Biochemist: The target is a VRR-NUC domain-containing protein from Bacillales, possibly just one domain of it. Its sequence is MTESQIENYLKQEIEKLNGLCLKFVSPGNKGVPDRIIILPNGNVVFAELKNGKQGRLSALQVRMQAVLKRLKCRTYVLTTKTEVDKLIAELRVEL

The starting nanobody, numbered sequentially along its chain, is QVQLVESGGGLVQAGGSLRLSCAASRRTSNLGAMAWFRQAPGKEREFVAKIDWLDGSTTYGDSVKGRFTISRDNAEYLVYLQMDSLKPEDTAVYYCAARLGTNARTSPKAFYYWGQGTQVTVSS

This is the structural model for those sequences.
Amino acid sequence: MTESQIENYLKQEIEKLNGLCLKFVSPGNKGVPDRIIILPNGNVVFAELKNGKQGRLSALQVRMQAVLKRLKCRTYVLTTKTEVDKLIAELRVEL
Amino acid sequence: QVQLVESGGGLVQAGGSLRLSCAASRRTSNLGAMAWFRQAPGKEREFVAKIDWLDGSTTYGDSVKGRFTISRDNAEYLVYLQMDSLKPEDTAVYYCAARLGTNARTSPKAFYYWGQGTQVTVSS
Repeated sequence: MTESQIENYLKQEIEKLNGLCLKFVSPGNKGVPDRIIILPNGNVVFAELKNGKQGRLSALQVRMQAVLKRLKCRTYVLTTKTEVDKLIAELRVEL
Repeated sequence: QVQLVESGGGLVQAGGSLRLSCAASRRTSNLGAMAWFRQAPGKEREFVAKIDWLDGSTTYGDSVKGRFTISRDNAEYLVYLQMDSLKPEDTAVYYCAARLGTNARTSPKAFYYWGQGTQVTVSS
């Protein structure tokens, strides 16, 4: 699957949970995750999408992931449909 | 998929030390954390230690704090558990686990990938 196909799959699966999977854009802040996910329980998670083994985080993305982690935010790097399925299963149990 | 393989288990006398290793089958740069759990016969799986991949921060279970140390190698393939001052109650199968994403939880349900386990037996 392409990165775009994995991203669309994630969006569709989040919508099945009655959540939002929105493109996350922060002008002036490079390296923010691709998606902000908002769930019916009020939880928010961030997701970066990369294609398989070739998709690596940039230095800016790594730095931003570490900042989000320090702020107690949940952030994910998803590279396959199977990894999306694991995230969805985790979120479903928490609802 | 990530495969995890534990090694370094064995028989050791009380007061002794043992070092466990967990090898990942692939580079683990997209993982959020790796952890050690243990399970004694007839008991539930117990959290032992966790290391967060991005910043290397560590968390320990109360029963092992001060005696066990979790660490990782620079190549992002190995996680270690150094076990010092071992007691008979540390006898268990020790499991390596990993998860995607960052999460403060230490329950087994928060982890996605599991090794097959390695036996540690501490004799008195």

Where is the site?

Structural biologist: It spans two helical stretches, around target Lys69 and Glu83, and the strand carrying Tyr76. All structures and effects on binding here are computed, not measured. Each mutant is compared with the parent sequence, meaning the best design so far.

Biochemist: What does S29I/L54I/N103Y do?

Structural biologist: It ranks better and becomes the parent sequence. In the binder's CDR2, Ile54 keeps leucine's contacts with target Gln65 and Ala66 and adds Val62 and Lys69. In CDR3, Tyr103 trades a hydrogen bond to target Glu90 for packing against Arg74, while Ile29 in CDR1 only grazes target Gly55. Broader packing probably helps, though no swap can be singled out.

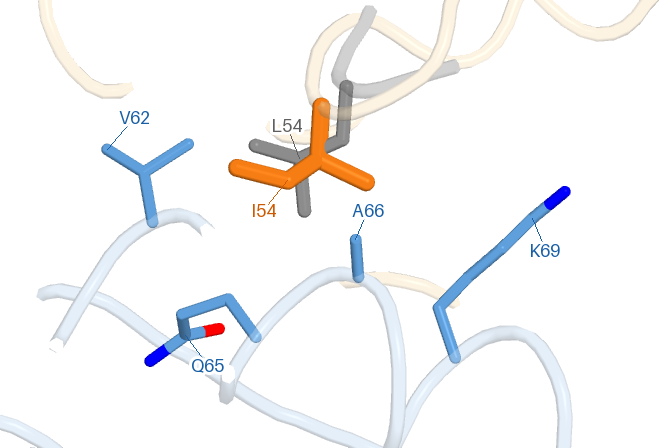
L54I beside target Val62, Gln65, Ala66 and Lys69, with the old side chain gray, the new one orange and target residues blue. In every panel, a dashed line is a polar contact in that particular model; only those that persist from model to model count as bonds in the text.

Biochemist: And I29F/I54N/Y103G?

Structural biologist: That ranks far worse, with no reliable pose. Polar asparagine may suit the patch around target Val62 poorly, and glycine has no side chain to lay against Arg74.

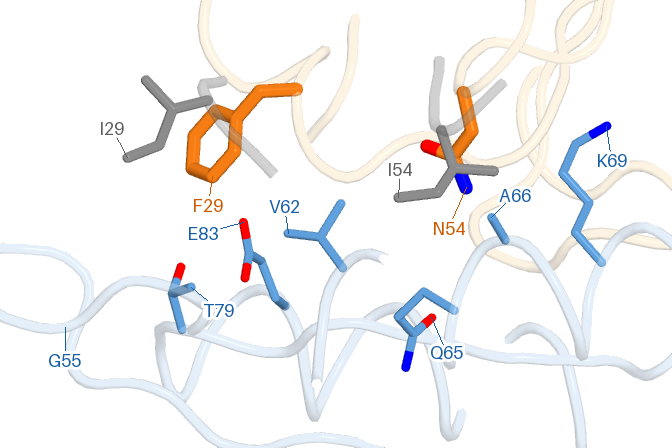
I54N and I29F near target Gly55, Val62, Ala66 and Thr79.

Biochemist: What about T102R?

Structural biologist: It ranks far worse, and the complex cannot be modelled confidently. The binder's Thr102, in CDR3, rests on target Lys69 and hydrogen-bonds to Cys73 and Thr75, pairing backbone to backbone with the latter. Arginine would bring positive charge near target Lys69 and Arg74, a plausible source of repulsion.

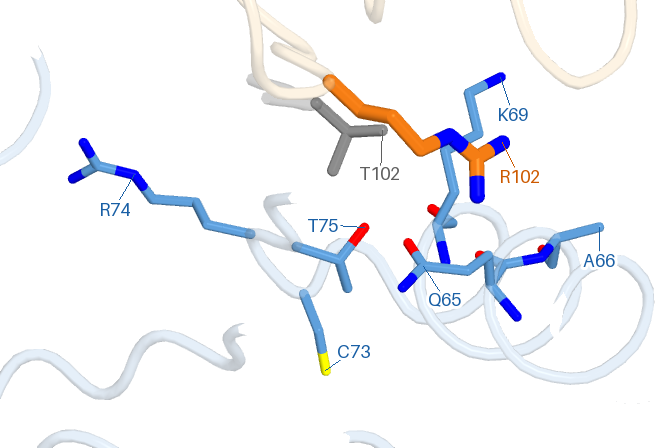
T102R, laid onto the parent's pose, near target Lys69, Arg74 and Thr75.

Biochemist: How does N30S fare?

Structural biologist: This mutant ranks better and is carried forward. In CDR1, serine keeps the hydrogen bond to target Glu83 but gives up asparagine's packing and backbone hydrogen bond at Val77. The binder's Ile29 now lies against that valine, so the smaller side chain may make room for a hydrophobic contact.

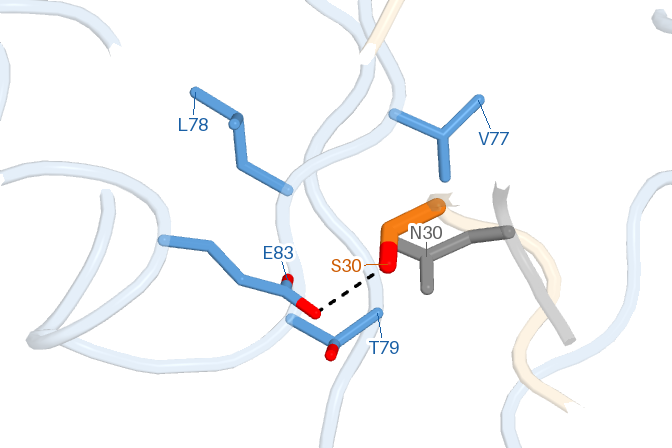
N30S beside target Val77, Thr79 and Glu83.

Biochemist: What happens with L100A?

Structural biologist: The ranking is far worse. The binder's Leu100, in CDR3, nestles against target Tyr76, Glu83 and Lys86, whereas alanine reaches only Glu83. New hydrogen bonds elsewhere don't compensate, which suggests that covering the tyrosine ring and the lysine's hydrocarbon stem matters.

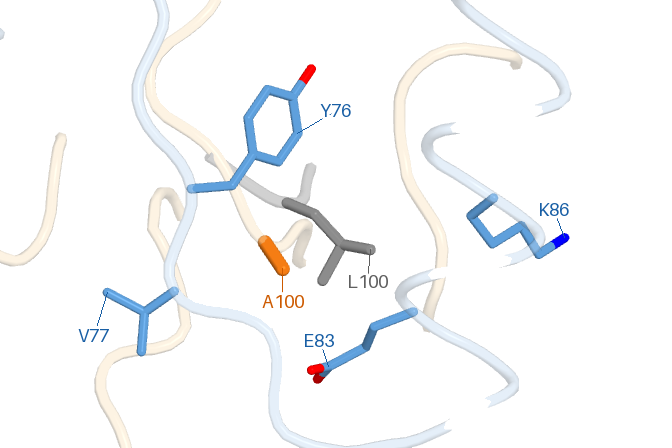
L100A among target Tyr76, Glu83 and Lys86.

Biochemist: And I29S/S30N/Y103N?

Structural biologist: Restoring those starting residues ranks far worse. The binder's Asn30 regains target Val77, but position 29 loses its packing on Arg56 and Val77, and position 103 leaves Arg74 and merely brushes Glu90. Ile54 is still present, so it cannot sustain the improvement alone.

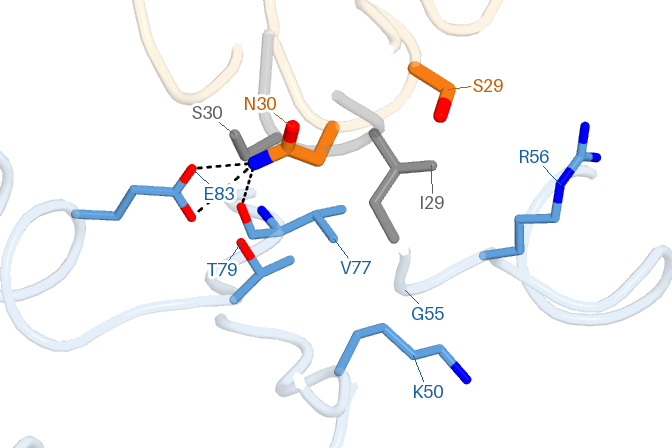
S30N and I29S near target Arg56, Val77, Thr79 and Glu83.

Biochemist: What comes of L100K/Y103Q?

Structural biologist: It ranks far worse and yields no trustworthy pose. Lysine puts a charge where leucine covered target Tyr76, close to Lys86, and glutamine lacks the ring that lay against Arg74. Either could be responsible.

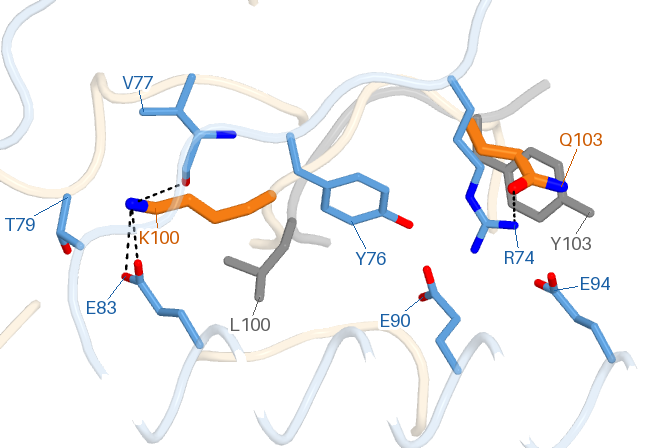
L100K and Y103Q near target Arg74, Tyr76 and Glu83.

Biochemist: How about T102P/Y112R?

Structural biologist: This pair ranks far worse, leaving the binder's placement uncertain. Proline has no backbone NH, which could disrupt pairing with target Thr75. The CDR3 also loses Tyr112, which packs against target Lys86 and Glu90 and hydrogen-bonds to the glutamate.

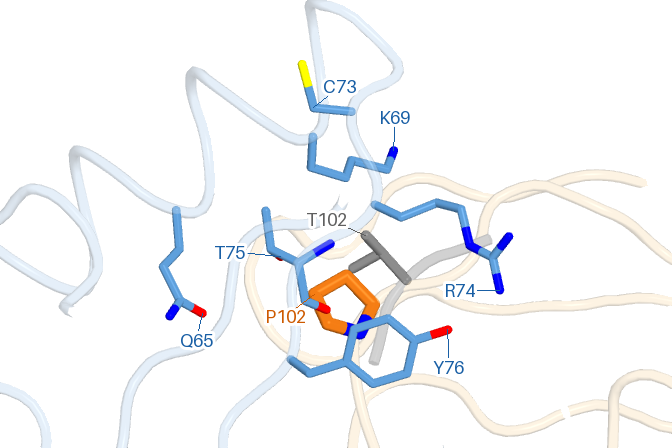
T102P, laid onto the parent's pose, near target Lys69, Cys73 and Thr75.

Biochemist: Where does D52M/L100K land?

Structural biologist: It ranks far worse, without a dependable model of the complex. Methionine cannot make the salt bridge from the binder's Asp52, in CDR2, to target Lys69. With Leu100 also replaced, the cost of that loss is unclear.

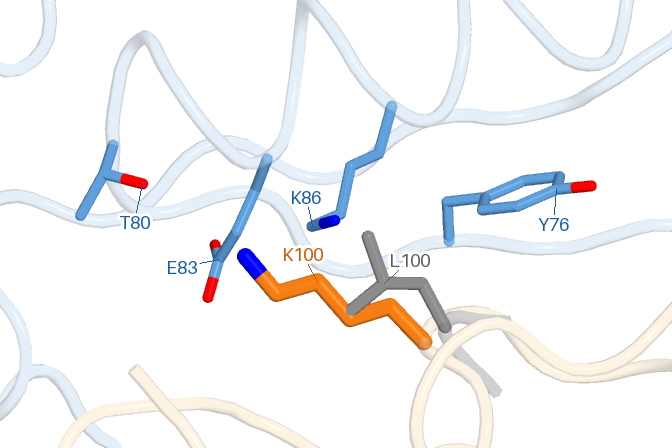
L100K, laid onto the parent's pose, near target Tyr76, Glu83 and Lys86.

Biochemist: And L31I/A110T/Y112F?

Structural biologist: These rank far worse together. The binder's Phe112 still packs against target Lys86 and Glu90 but lacks the hydroxyl that bonded to Glu90, the clearest loss. Position 31 in CDR1 makes no lasting contact either way, and Thr110 in CDR3 gains only a faint one with Glu90. Effects on loop shape remain possible.

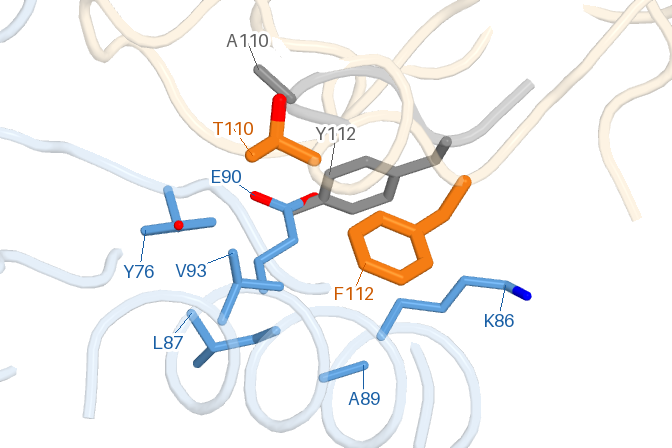
Y112F and A110T near target Lys86 and Glu90.

Biochemist: What does I54L/G101P give?

Structural biologist: A far worse ranking and no convincing pose. Leucine at 54 was compatible with the starting interface, so suspicion falls on proline. The binder's Gly101 skims target Thr75 and Tyr76, and a rigid ring there might distort CDR3.

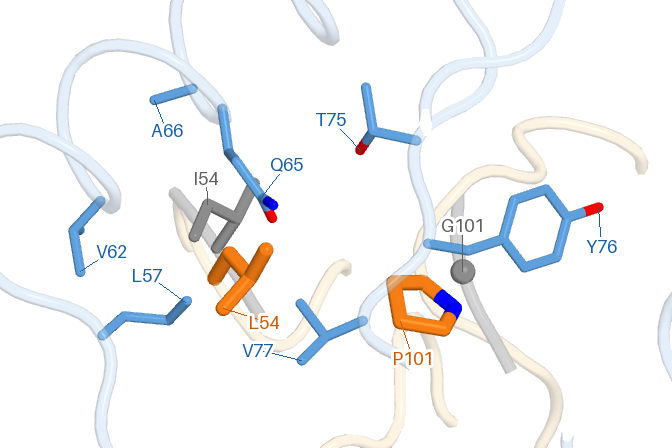
I54L and G101P, laid onto the parent's pose, near target Val62, Ala66, Thr75 and Tyr76.

Biochemist: What about D55T?

Structural biologist: It ranks worse. Threonine at this CDR2 position touches target Ala66 and Lys69 but forfeits aspartate's salt bridge to the lysine. The binder's Ile54 also slips off Val62 and Ala66, so the charge pair may help seat the loop.

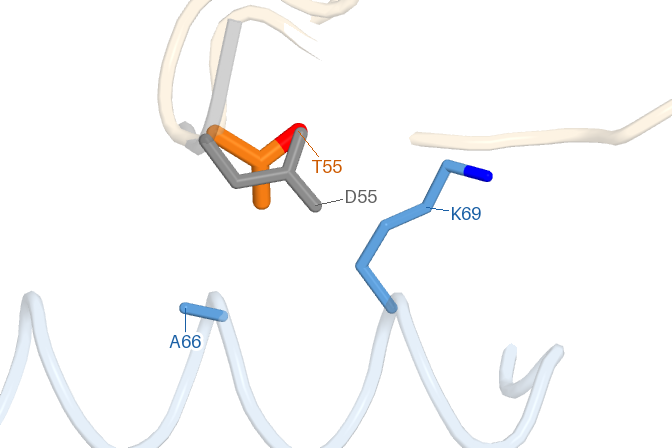
D55T beside target Ala66 and Lys69.

Biochemist: How does T28H/T102Y compare?

Structural biologist: It ranks about the same, so the parent sequence stays. The binder's Tyr102 keeps the packing on target Lys69 and the backbone pairing with Thr75, but sheds threonine's other hydrogen bonds. His28 in CDR1 loses only glancing contacts with target Thr79 and Glu83. Position 102 can apparently take a large side chain if the backbone pairing survives.

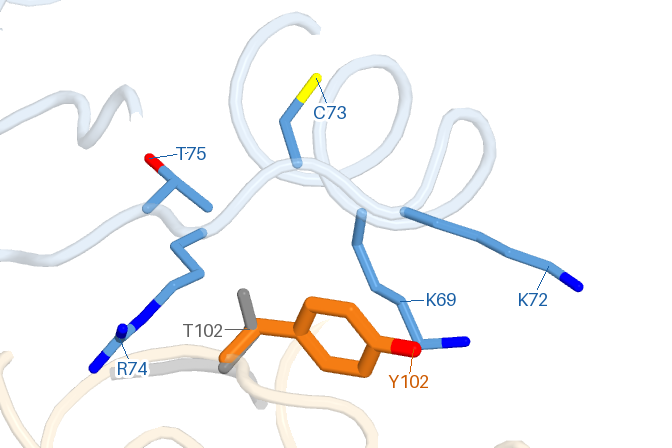
T102Y near target Lys69, Cys73 and Thr75.

Biochemist: And R26F/L100T/T102L?

Structural biologist: That combination ranks far worse, and no clear pose emerges. The binder's Arg26, in CDR1, has no stable contact to lose. Threonine at 100 may be too short and polar to cover target Tyr76, though leucine at 102 could also contribute.

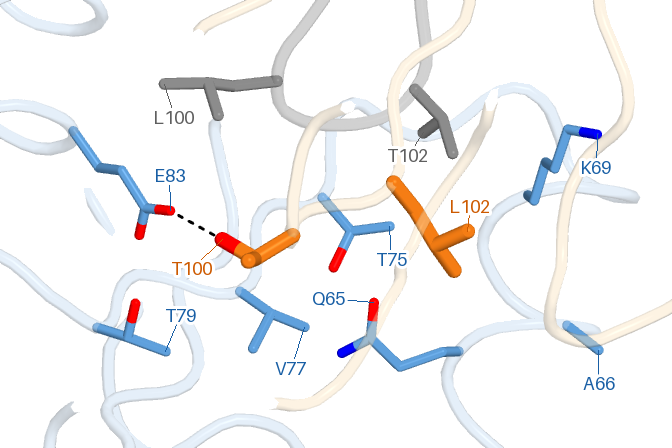
T102L and L100T near target Lys69, Thr75, Val77 and Glu83.

Biochemist: What is the result of A104Y/A110T?

Structural biologist: It ranks better and becomes the parent sequence. The contacts don't explain why: in CDR3, neither alanine engaged the target steadily, nor does Tyr104, and Thr110 just brushes target Glu90. Thr110 also appeared alongside L31I and Y112F, so that mutant's drop more likely came from those swaps.

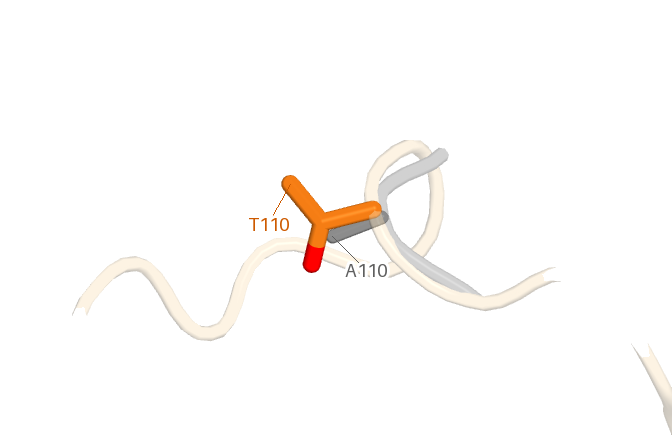
A110T, with no target residue close enough to be drawn.

Biochemist: What about I54T/R99N/L100F?

Structural biologist: It ranks far worse, with the pose unresolved. The binder's Arg99, in CDR3, forms a salt bridge with target Glu90 and hydrogen-bonds to Tyr76, despite sitting near positively charged Arg74. Asparagine lacks that charge and reach. Threonine at 54 offers less hydrophobic surface and phenylalanine at 100 may fit poorly, so the causes can't be separated.

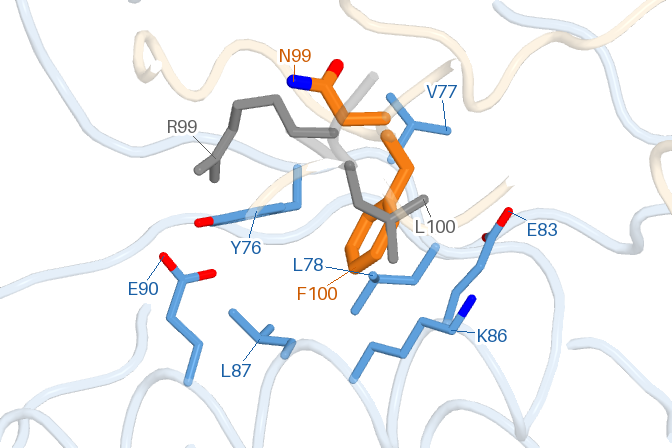
L100F and R99N, near target Tyr76, Glu83, Lys86 and Glu90.

Biochemist: Which design comes out on top?

Structural biologist: The one carrying S29I/N30S/L54I/N103Y/A104Y/A110T. It ranks far better than the start and has a confidently predicted interface. Its sequence is QVQLVESGGGLVQAGGSLRLSCAASRRTISLGAMAWFRQAPGKEREFVAKIDWIDGSTTYGDSVKGRFTISRDNAEYLVYLQMDSLKPEDTAVYYCAARLGTYYRTSPKTFYYWGQGTQVTVSS

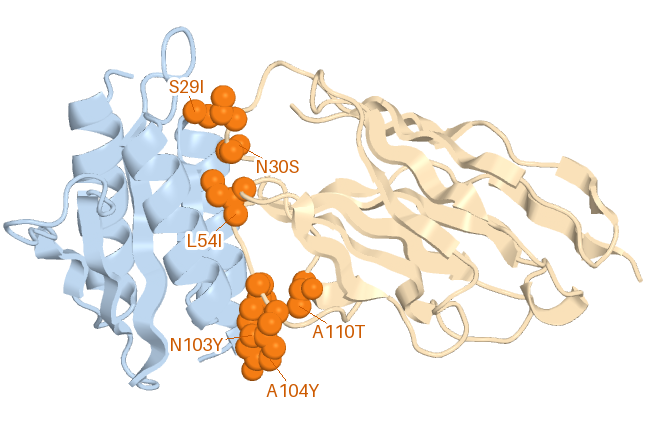
The final complex, with the target pale blue, the binder pale orange and side chains that differ from the start as orange spheres.

Biochemist: So what does this target want from a binder?

Structural biologist: The predictions favor hydrophobic packing flanked by matched charges. In CDR3, that means leucine at 100 against target Tyr76, Glu83 and Lys86, and a residue at 102, threonine or possibly tyrosine, that pairs its backbone with target Thr75. The favored design also sets the binder's Arg99 and Tyr112 against target Glu90, Tyr103 against Arg74, and Tyr113 against Lys86.

In CDR2, the binder's Asp52, Asp55 and Ser57 gather around target Lys69, while Ile54 covers the helix by Val62 and Ala66. In CDR1, a small serine at 30 bonds to target Glu83 and seems to let Ile29 reach Val77.

Single swaps argue against shrinking the binder's Leu100, putting arginine at 102 or removing the charge at 55. Prolines at 101 or 102, lysine at 100 and loss of the Tyr112 hydroxyl also look unfavorable, though each appears only alongside other swaps.